The target is S-adenosylmethionine decarboxylase from Schwartzia succinivorans.

Target sequence: MDKIVARHLAVDMYGCKPETLEDGVTLRTSLPALLEHAGFHILSAKIQALDETHTAILIILHEGHFSLHMYSNISYVAADLFLCVEGAAPEKLLQNVRSLFHPEKFRTTYLRRGDFTSTTDLKPKVKTRVAPLRRIHNTGAKVIRLLAHRHR

Starting minibinder: SSEYLVDDLLIIIDISKDDDGNRVVTVIIKNKDGDELFNETMIYDSDADVVDVEIVLDEDGEILEVTITVQ

Computed backbone of the complex, before any changes:
Amino acid sequence: MDKIVARHLAVDMYGCKPETLEDGVTLRTSLPALLEHAGFHILSAKIQALDETHTAILIILHEGHFSLHMYSNISYVAADLFLCVEGAAPEKLLQNVRSLFHPEKFRTTYLRRGDFTSTTDLKPKVKTRVAPLRRIHNTGAKVIRLLAHRHR
Amino acid sequence: SSEYLVDDLLIIIDISKDDDGNRVVTVIIKNKDGDELFNETMIYDSDADVVDVEIVLDEDGEILEVTITVQ
Repeated sequence: MDKIVARHLAVDMYGCKPETLEDGVTLRTSLPALLEHAGFHILSAKIQALDETHTAILIILHEGHFSLHMYSNISYVAADLFLCVEGAAPEKLLQNVRSLFHPEKFRTTYLRRGDFTSTTDLKPKVKTRVAPLRRIHNTGAKVIRLLAHRHR
Repeated sequence: SSEYLVDDLLIIIDISKDDDGNRVVTVIIKNKDGDELFNETMIYDSDADVVDVEIVLDEDGEILEVTITVQ
């Protein structure tokens, strides 16, 4: 069984060019156009200034949703892409969004949502047999970190 | 591409250029049985020098998160 309900991408952009964080008018025009050029289909969108230096946009897509928060006072942009349609390809959208803000550092975290590819995720919980042992094991999530340098 | 064997995982990091000159980063993770657990490609229009890949696993060896940072 190779099904997951959705892919979730959390994007952090640091050191964005200040002129690109100017206001919400650019977001009302530029971001929807980038989504459509990347093959996404917009169902609804809302832009909201949360304060003088913090603006959010939330967009419902046929393919899921996209959200973005601009923090202009710290040159930071956070974005979330939730994809619930198989075959939807985020690569062009992320490239376009990155080009909109010109960040010095681009960080993408990939999560699987509603993963039904493992039968252990569907097993009934047996508290007396599993819970104490699993809590001991689960307190030690393991992290692997790799650094790769590009070759010139 | 670079290949890494860590805790029974085969991790492949490929950094290349496409026909338009963009930097293309592909990360593939396979288990010891050869099953593909993760395969994502990202495209960058910059000359970033470093790709940082962070993988978080649960106690059963399942991938919880993969974080890819380019700078």

All structures and binding effects here were predicted by computation, and none was measured in an experiment.

## Candidate 1: V70I

With V70I, binding was expected to stay level with the starting design, which remained the incumbent. In the binder's sixth strand, valine and isoleucine made the same backbone hydrogen bond with target Phe106, and the extra carbon found no new contact.

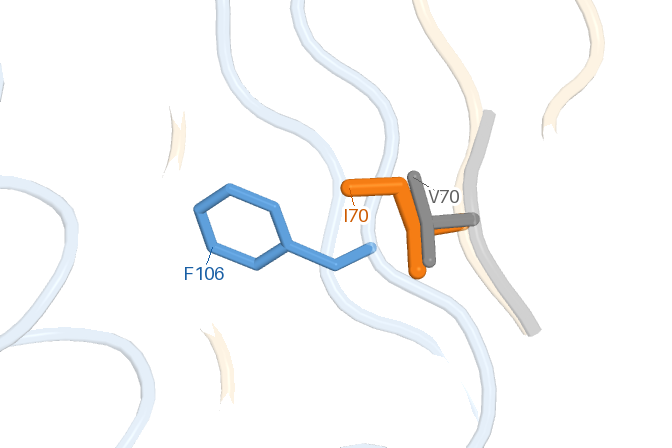
V70I beside target Phe106, with the old side chain gray, the new one orange and target residues blue. Throughout, dashed lines are the polar contacts of just the one model drawn; a bond that most other predictions lack is treated as absent in the text.

## Candidate 2: E65S

E65S seemed to enhance predicted affinity and was carried forward. Binder Glu65, in strand 6, had rested against target Thr109, whereas serine only grazed Thr109, Tyr110 and Leu111. That hardly explains a gain, though new hydrogen bonds from binder Asn22 to target Gln95 and binder Thr69 to target Arg107 may have contributed.

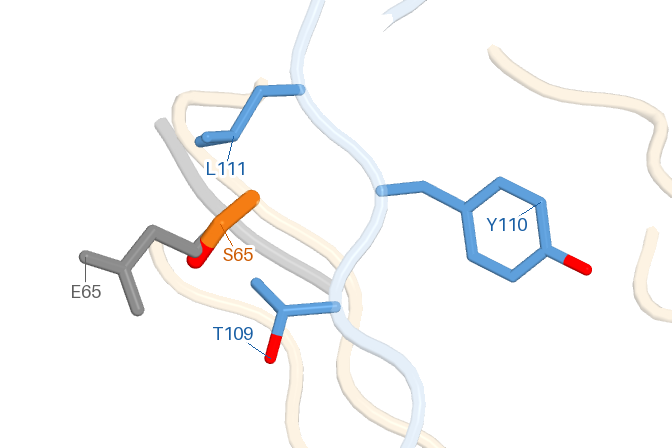
E65S with target Thr109, Tyr110 and Leu111.

## Candidate 3: E54K

Predicted affinity for E54K was essentially unaltered, so the incumbent stayed. Lysine kept this strand 5 position's contact with target Val143 and added one with Arg145. Tolerance of a reversed charge suggests that the glutamate's charge mattered little.

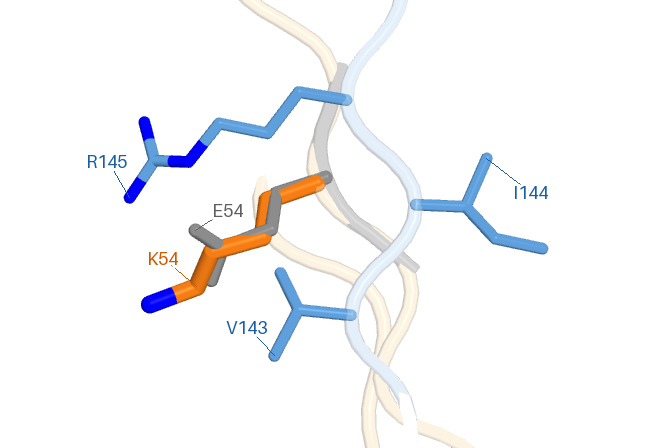
E54K with target Val143, Ile144 and Arg145.

## Candidate 4: M42Q and S46D

The computed verdict on M42Q with S46D was beneficial, and both entered the incumbent. Binder Met42, in strand 4, had leaned on target Tyr110. Glutamine lay against target Leu94 and hydrogen-bonded to Thr108 and Tyr110, whose hydroxyls are natural partners for an amide. In the following binder loop, Ser46 had lacked a steady contact, while Asp46 made a backbone hydrogen bond to target Arg150. Either edit, or both, could account for the gain.

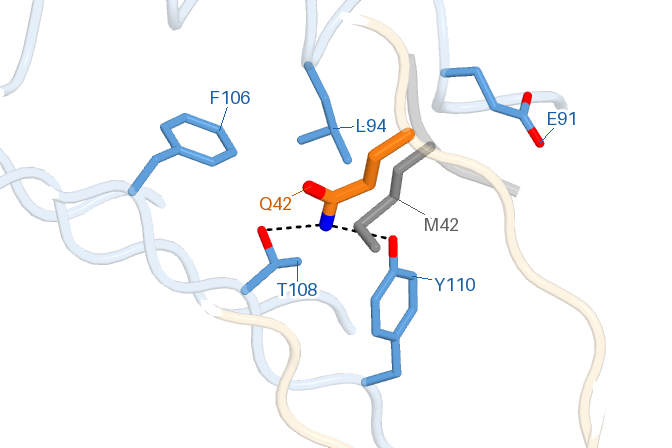
M42Q among target Glu91, Leu94, Phe106, Thr108 and Tyr110.

## Candidate 5: E40D

The E40D variant was predicted to bind less tightly than the incumbent and was dropped. Binder Glu40, in strand 4, had formed a salt bridge with target Arg7 while touching Tyr110. Aspartate gained a hydrogen bond to that tyrosine but lost the bridge, and still sat near the negative charge of target Glu91. One carbon shorter, it probably could not reach the arginine.

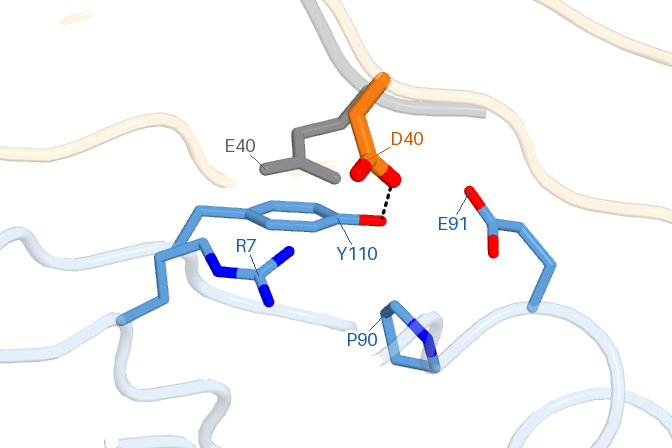
E40D with target Arg7, Pro90, Glu91 and Tyr110.

## Candidate 6: R23Y and E40N

Given R23Y and E40N together, modelled affinity decreased, and neither was kept. In binder strand 3, Tyr23 replaced a like-charge encounter with target Arg150 by a hydrogen bond. Binder Asn40 hydrogen-bonded to target Tyr110 but gave up the Arg7 salt bridge. That loss echoes E40D and is a plausible cause, although the two edits were not separated.

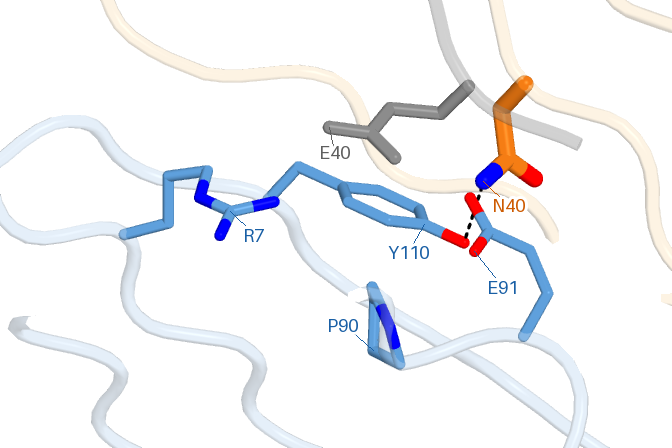
E40N with target Arg7, Pro90, Glu91 and Tyr110.

## Candidate 7: I68G

With I68G, binding was expected to fall far below the incumbent's. Glycine preserved the backbone hydrogen bond from strand 6 to target Thr108, but the side chain covering target Tyr110 was gone. Lost hydrophobic packing and glycine's poor strand propensity probably both hurt.

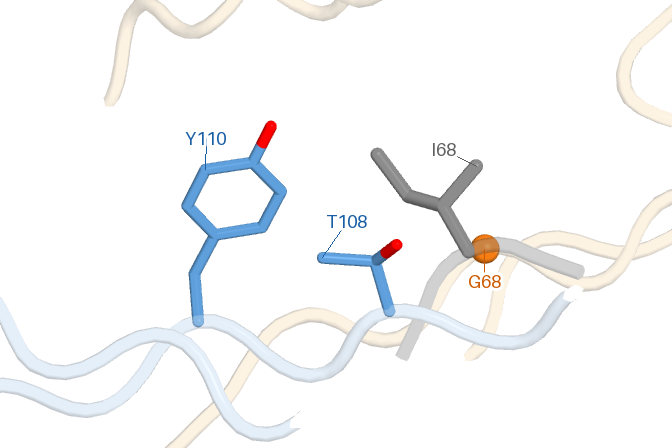
I68G beside target Thr108 and Tyr110.

## Candidate 8: Q42F

Q42F appeared to diminish predicted affinity, so glutamine stayed. The ring touched target Thr108 but gave up the Leu94 contact and the hydrogen bonds to Thr108 and Tyr110. This suggests that the site rewards polar partners more than hydrophobic bulk.

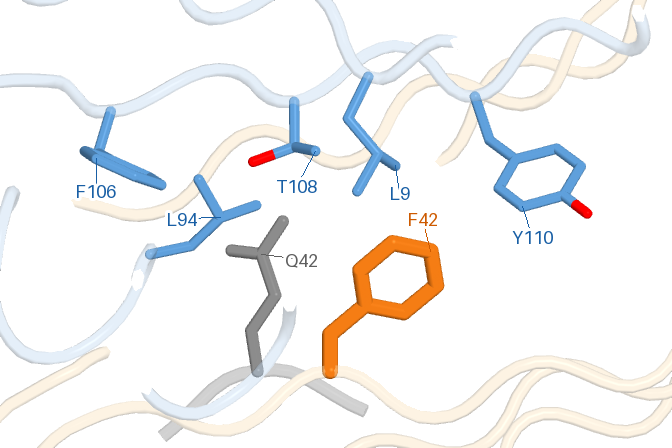
Q42F among target Leu9, Leu94, Phe106, Thr108 and Tyr110.

## Candidate 9: F38L

Predicted affinity for F38L was severely compromised. Both side chains reached target Tyr110 from binder strand 4, so the contacts do not explain the size of the drop. Possibly the broad aromatic face of phenylalanine fitted the tyrosine in a way that leucine could not.

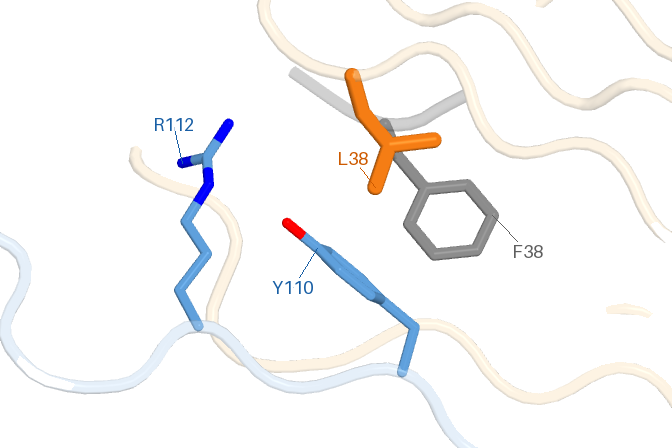
F38L beside target Tyr110 and Arg112.

## Candidate 10: I43L and D52L

The computed verdict on I43L with D52L was inconsequential, and the incumbent stood. Binder Leu43 met target Gln95 as isoleucine had. In strand 5, Leu52 lost the aspartate's salt bridge to target Arg145 and its contact with Leu147. Either that bridge was dispensable or gains elsewhere, including a bridge from binder Glu54 to target Arg107, offset it.

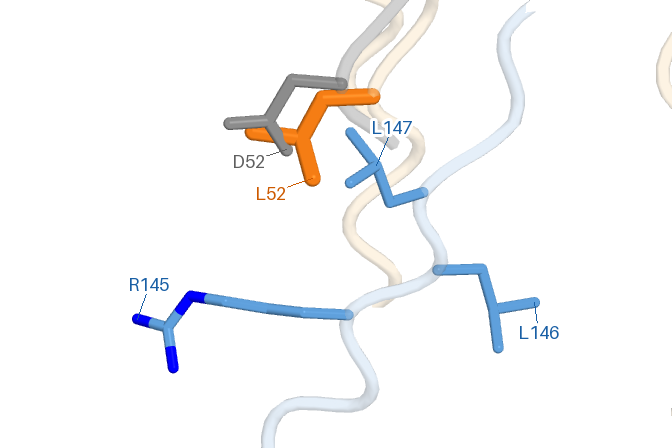
D52L with target Arg145, Leu146 and Leu147.

## Candidate 11: I68M

The I68M variant was predicted to bind about as well as the incumbent and was not adopted. Methionine retained both the backbone bond to target Thr108 and the packing against Tyr110. Set beside glycine, this suggests that hydrophobic coverage mattered more than exact shape.

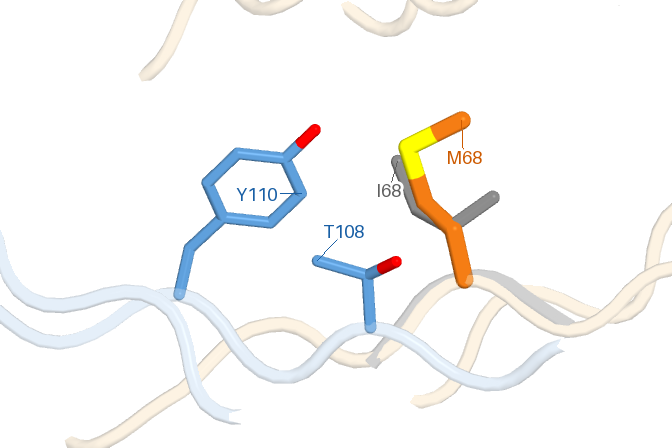
I68M beside target Thr108 and Tyr110.

## Candidate 12: L64F and T69I

With L64F and T69I, both in strand 6, modelled affinity stayed put, as did the incumbent. Binder Phe64 settled against target Leu111, which leucine had only brushed, and binder Ile69 kept threonine's contacts with target Lys105 and Arg107. The added hydrophobic surface brought no evident net benefit.

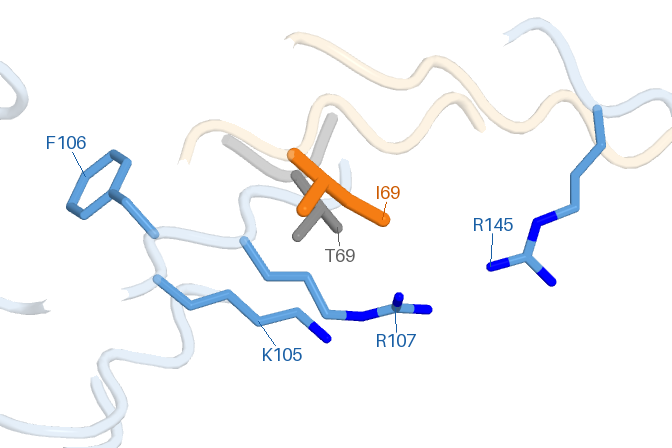
T69I with target Lys105, Phe106, Arg107 and Arg145.

## Candidate 13: E62K and I68D

Once E62K and I68D were introduced, binding was expected to decrease sharply relative to the incumbent. Binder Lys62 gave a previously unengaged loop position a hydrogen bond to target Thr117. Binder Asp68 kept the backbone bond to target Thr108 but lost the packing against Tyr110. By analogy with glycine, I68D is the likelier culprit, perhaps with an added cost for burying a charge.

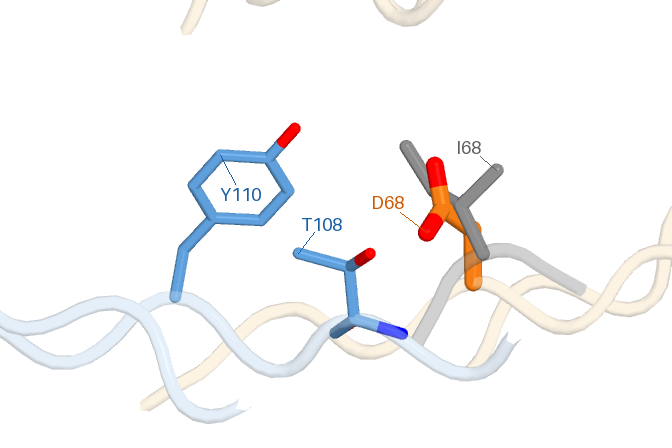
I68D beside target Thr108 and Tyr110.

## Candidate 14: T67P

T67P seemed to diminish predicted affinity greatly. Binder Thr67 had touched target Arg107 and Thr109 and hydrogen-bonded to the latter. Proline held no lasting contact, and the binder shifted on the target. With its constrained backbone and no amide hydrogen, proline probably disrupted strand 6.

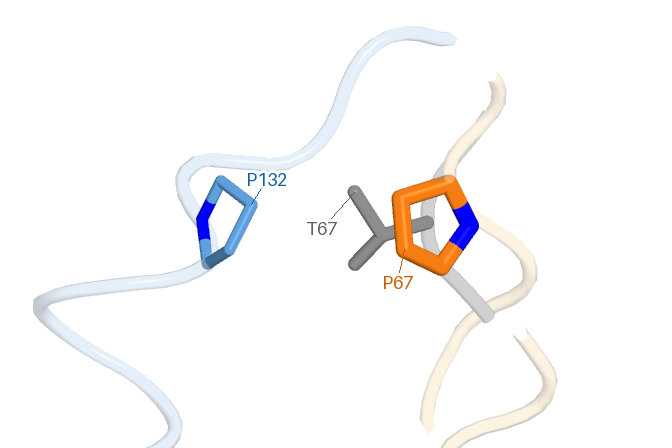
T67P near target Pro132, with the old binder laid onto the new pose.

## Candidate 15: V53A

Predicted affinity for V53A was about unchanged, and valine was retained. The hydrogen bond from this strand 5 position to target Leu146 joined the two backbones and survived with alanine, which may be why trimming the side chain was tolerated.

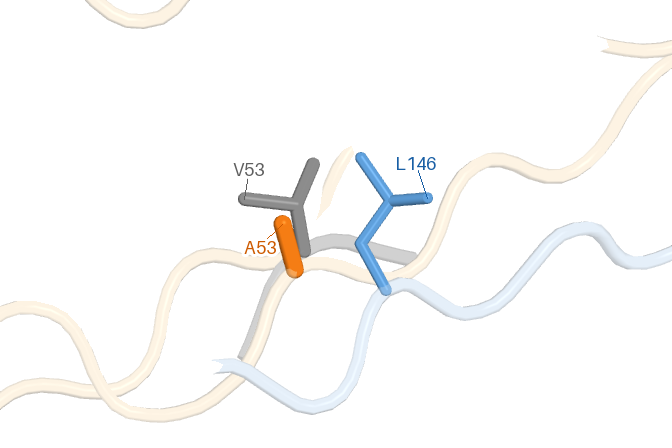
V53A beside target Leu146.

## Candidate 16: Y44L and D49E

Y44L with D49E came out as inconsequential in the predictions, and neither was kept. Binder Tyr44, in strand 4, had lain against target Arg98, which leucine scarcely reached. In strand 5, Glu49 lost the aspartate's backbone hydrogen bond and salt bridge with target Arg150. The contacts do not show why these losses cost so little.

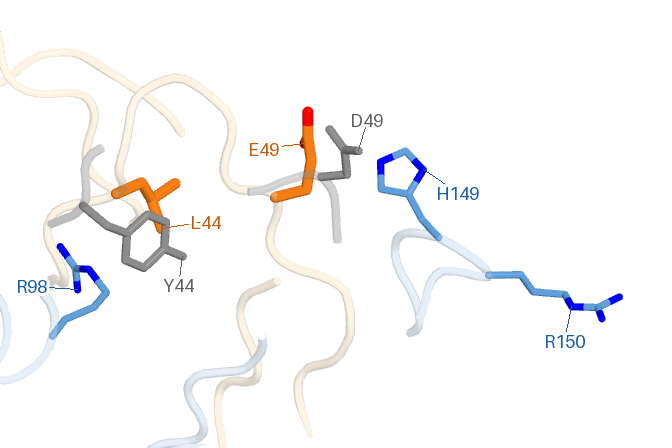
D49E and Y44L with target Arg98, His149 and Arg150.

## Candidate 17: D46Y

The D46Y variant was predicted to bind less tightly than the incumbent. This binder loop position traded its backbone hydrogen bond to target Arg150 for contact with target Arg98. A small acidic residue may better suit both the loop's shape and the nearby arginines.

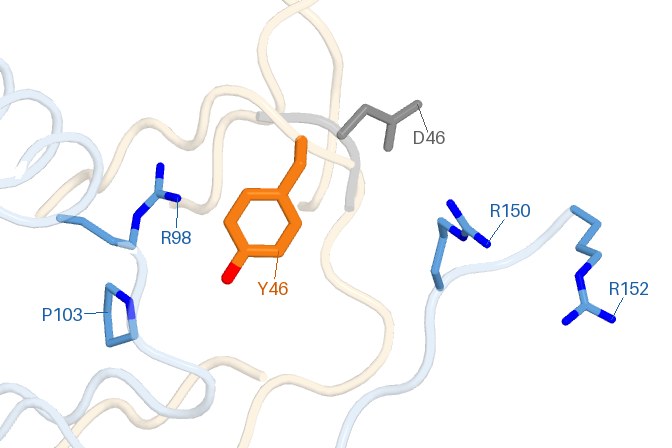
D46Y with target Arg98, Pro103, Arg150 and Arg152.

## Candidate 18: V70I

When V70I was made on the incumbent carrying E65S, M42Q and S46D, modelled affinity increased, and the edit was kept. Its own contact was still the backbone bond with target Phe106, but binder Gln42 now touched that phenylalanine too. Isoleucine may have helped seat the glutamine, which was absent in candidate 1, though that link is only an inference.

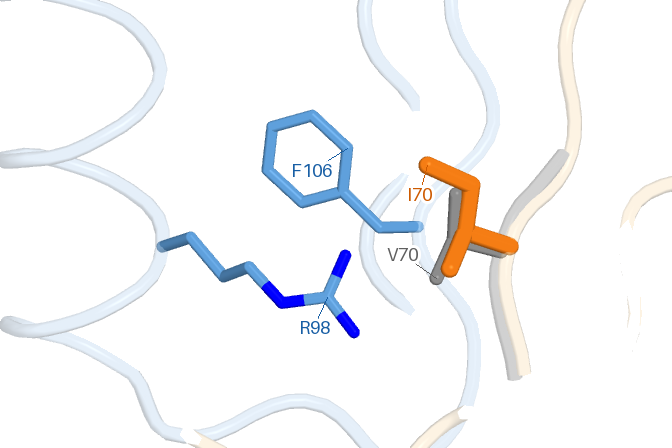
V70I with target Arg98 and Phe106.

## Candidate 19: E54A

With E54A, binding was expected to stay level with the incumbent, which was retained. Alanine lost the contact with target Val143 and only skimmed Ile144 and Arg145. As with lysine, the result suggests that little depended on this binder side chain.

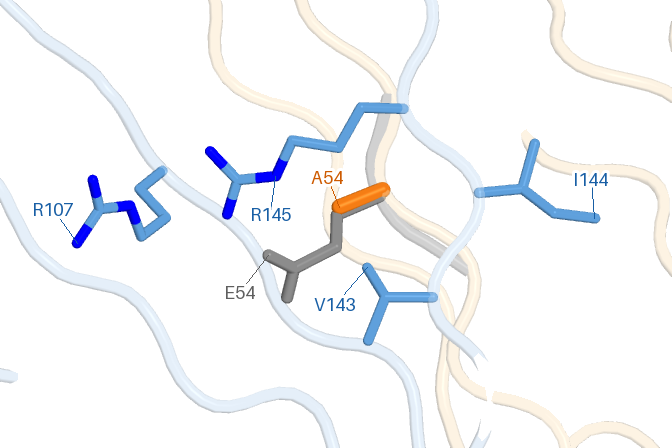
E54A with target Arg107, Val143, Ile144 and Arg145.

## What the target wants from a binder

The best design was candidate 18, carrying M42Q, S46D, E65S and V70I. It was predicted to be far better than the start, with a confidently modelled interface.

Final sequence: SSEYLVDDLLIIIDISKDDDGNRVVTVIIKNKDGDELFNETQIYDDDADVVDVEIVLDEDGEILSVTITIQ

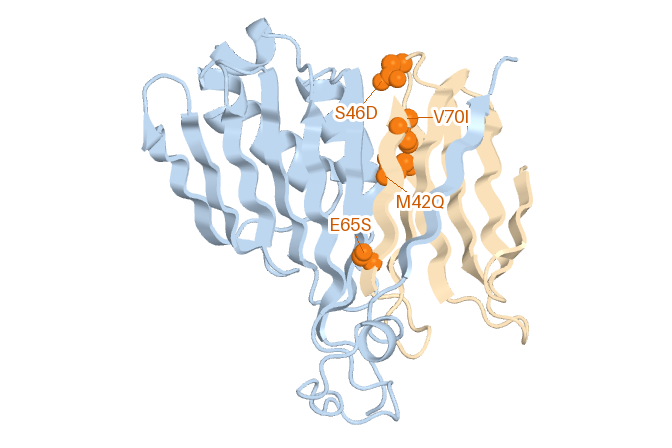
The final complex, with the target pale blue, the binder pale orange and side chains that differ from the start as orange spheres.

The predictions favored a binder that paired backbones with two target strands: binder strand 5 along target Lys142 to Arg150, and binder strand 6 along target Phe106 to Tyr110. Side-chain identity mattered most around target Tyr110. There the binder did best with phenylalanine at 38, a sizeable hydrophobic residue such as isoleucine or methionine at 68, a hydrogen-bonding glutamine at 42, and a glutamate at 40 long enough to reach target Arg7. The predictions also favored aspartate at binder position 46, serine at 65 and, once the other edits were present, isoleucine at 70.

They disfavored proline at binder position 67, loss of hydrophobic bulk at 68, leucine at 38, a shorter side chain at 40, and the aromatic residues tried at 42 and 46. The substitutions tried along strand 5 were tolerated without gain, so a design had more freedom there than around target Tyr110.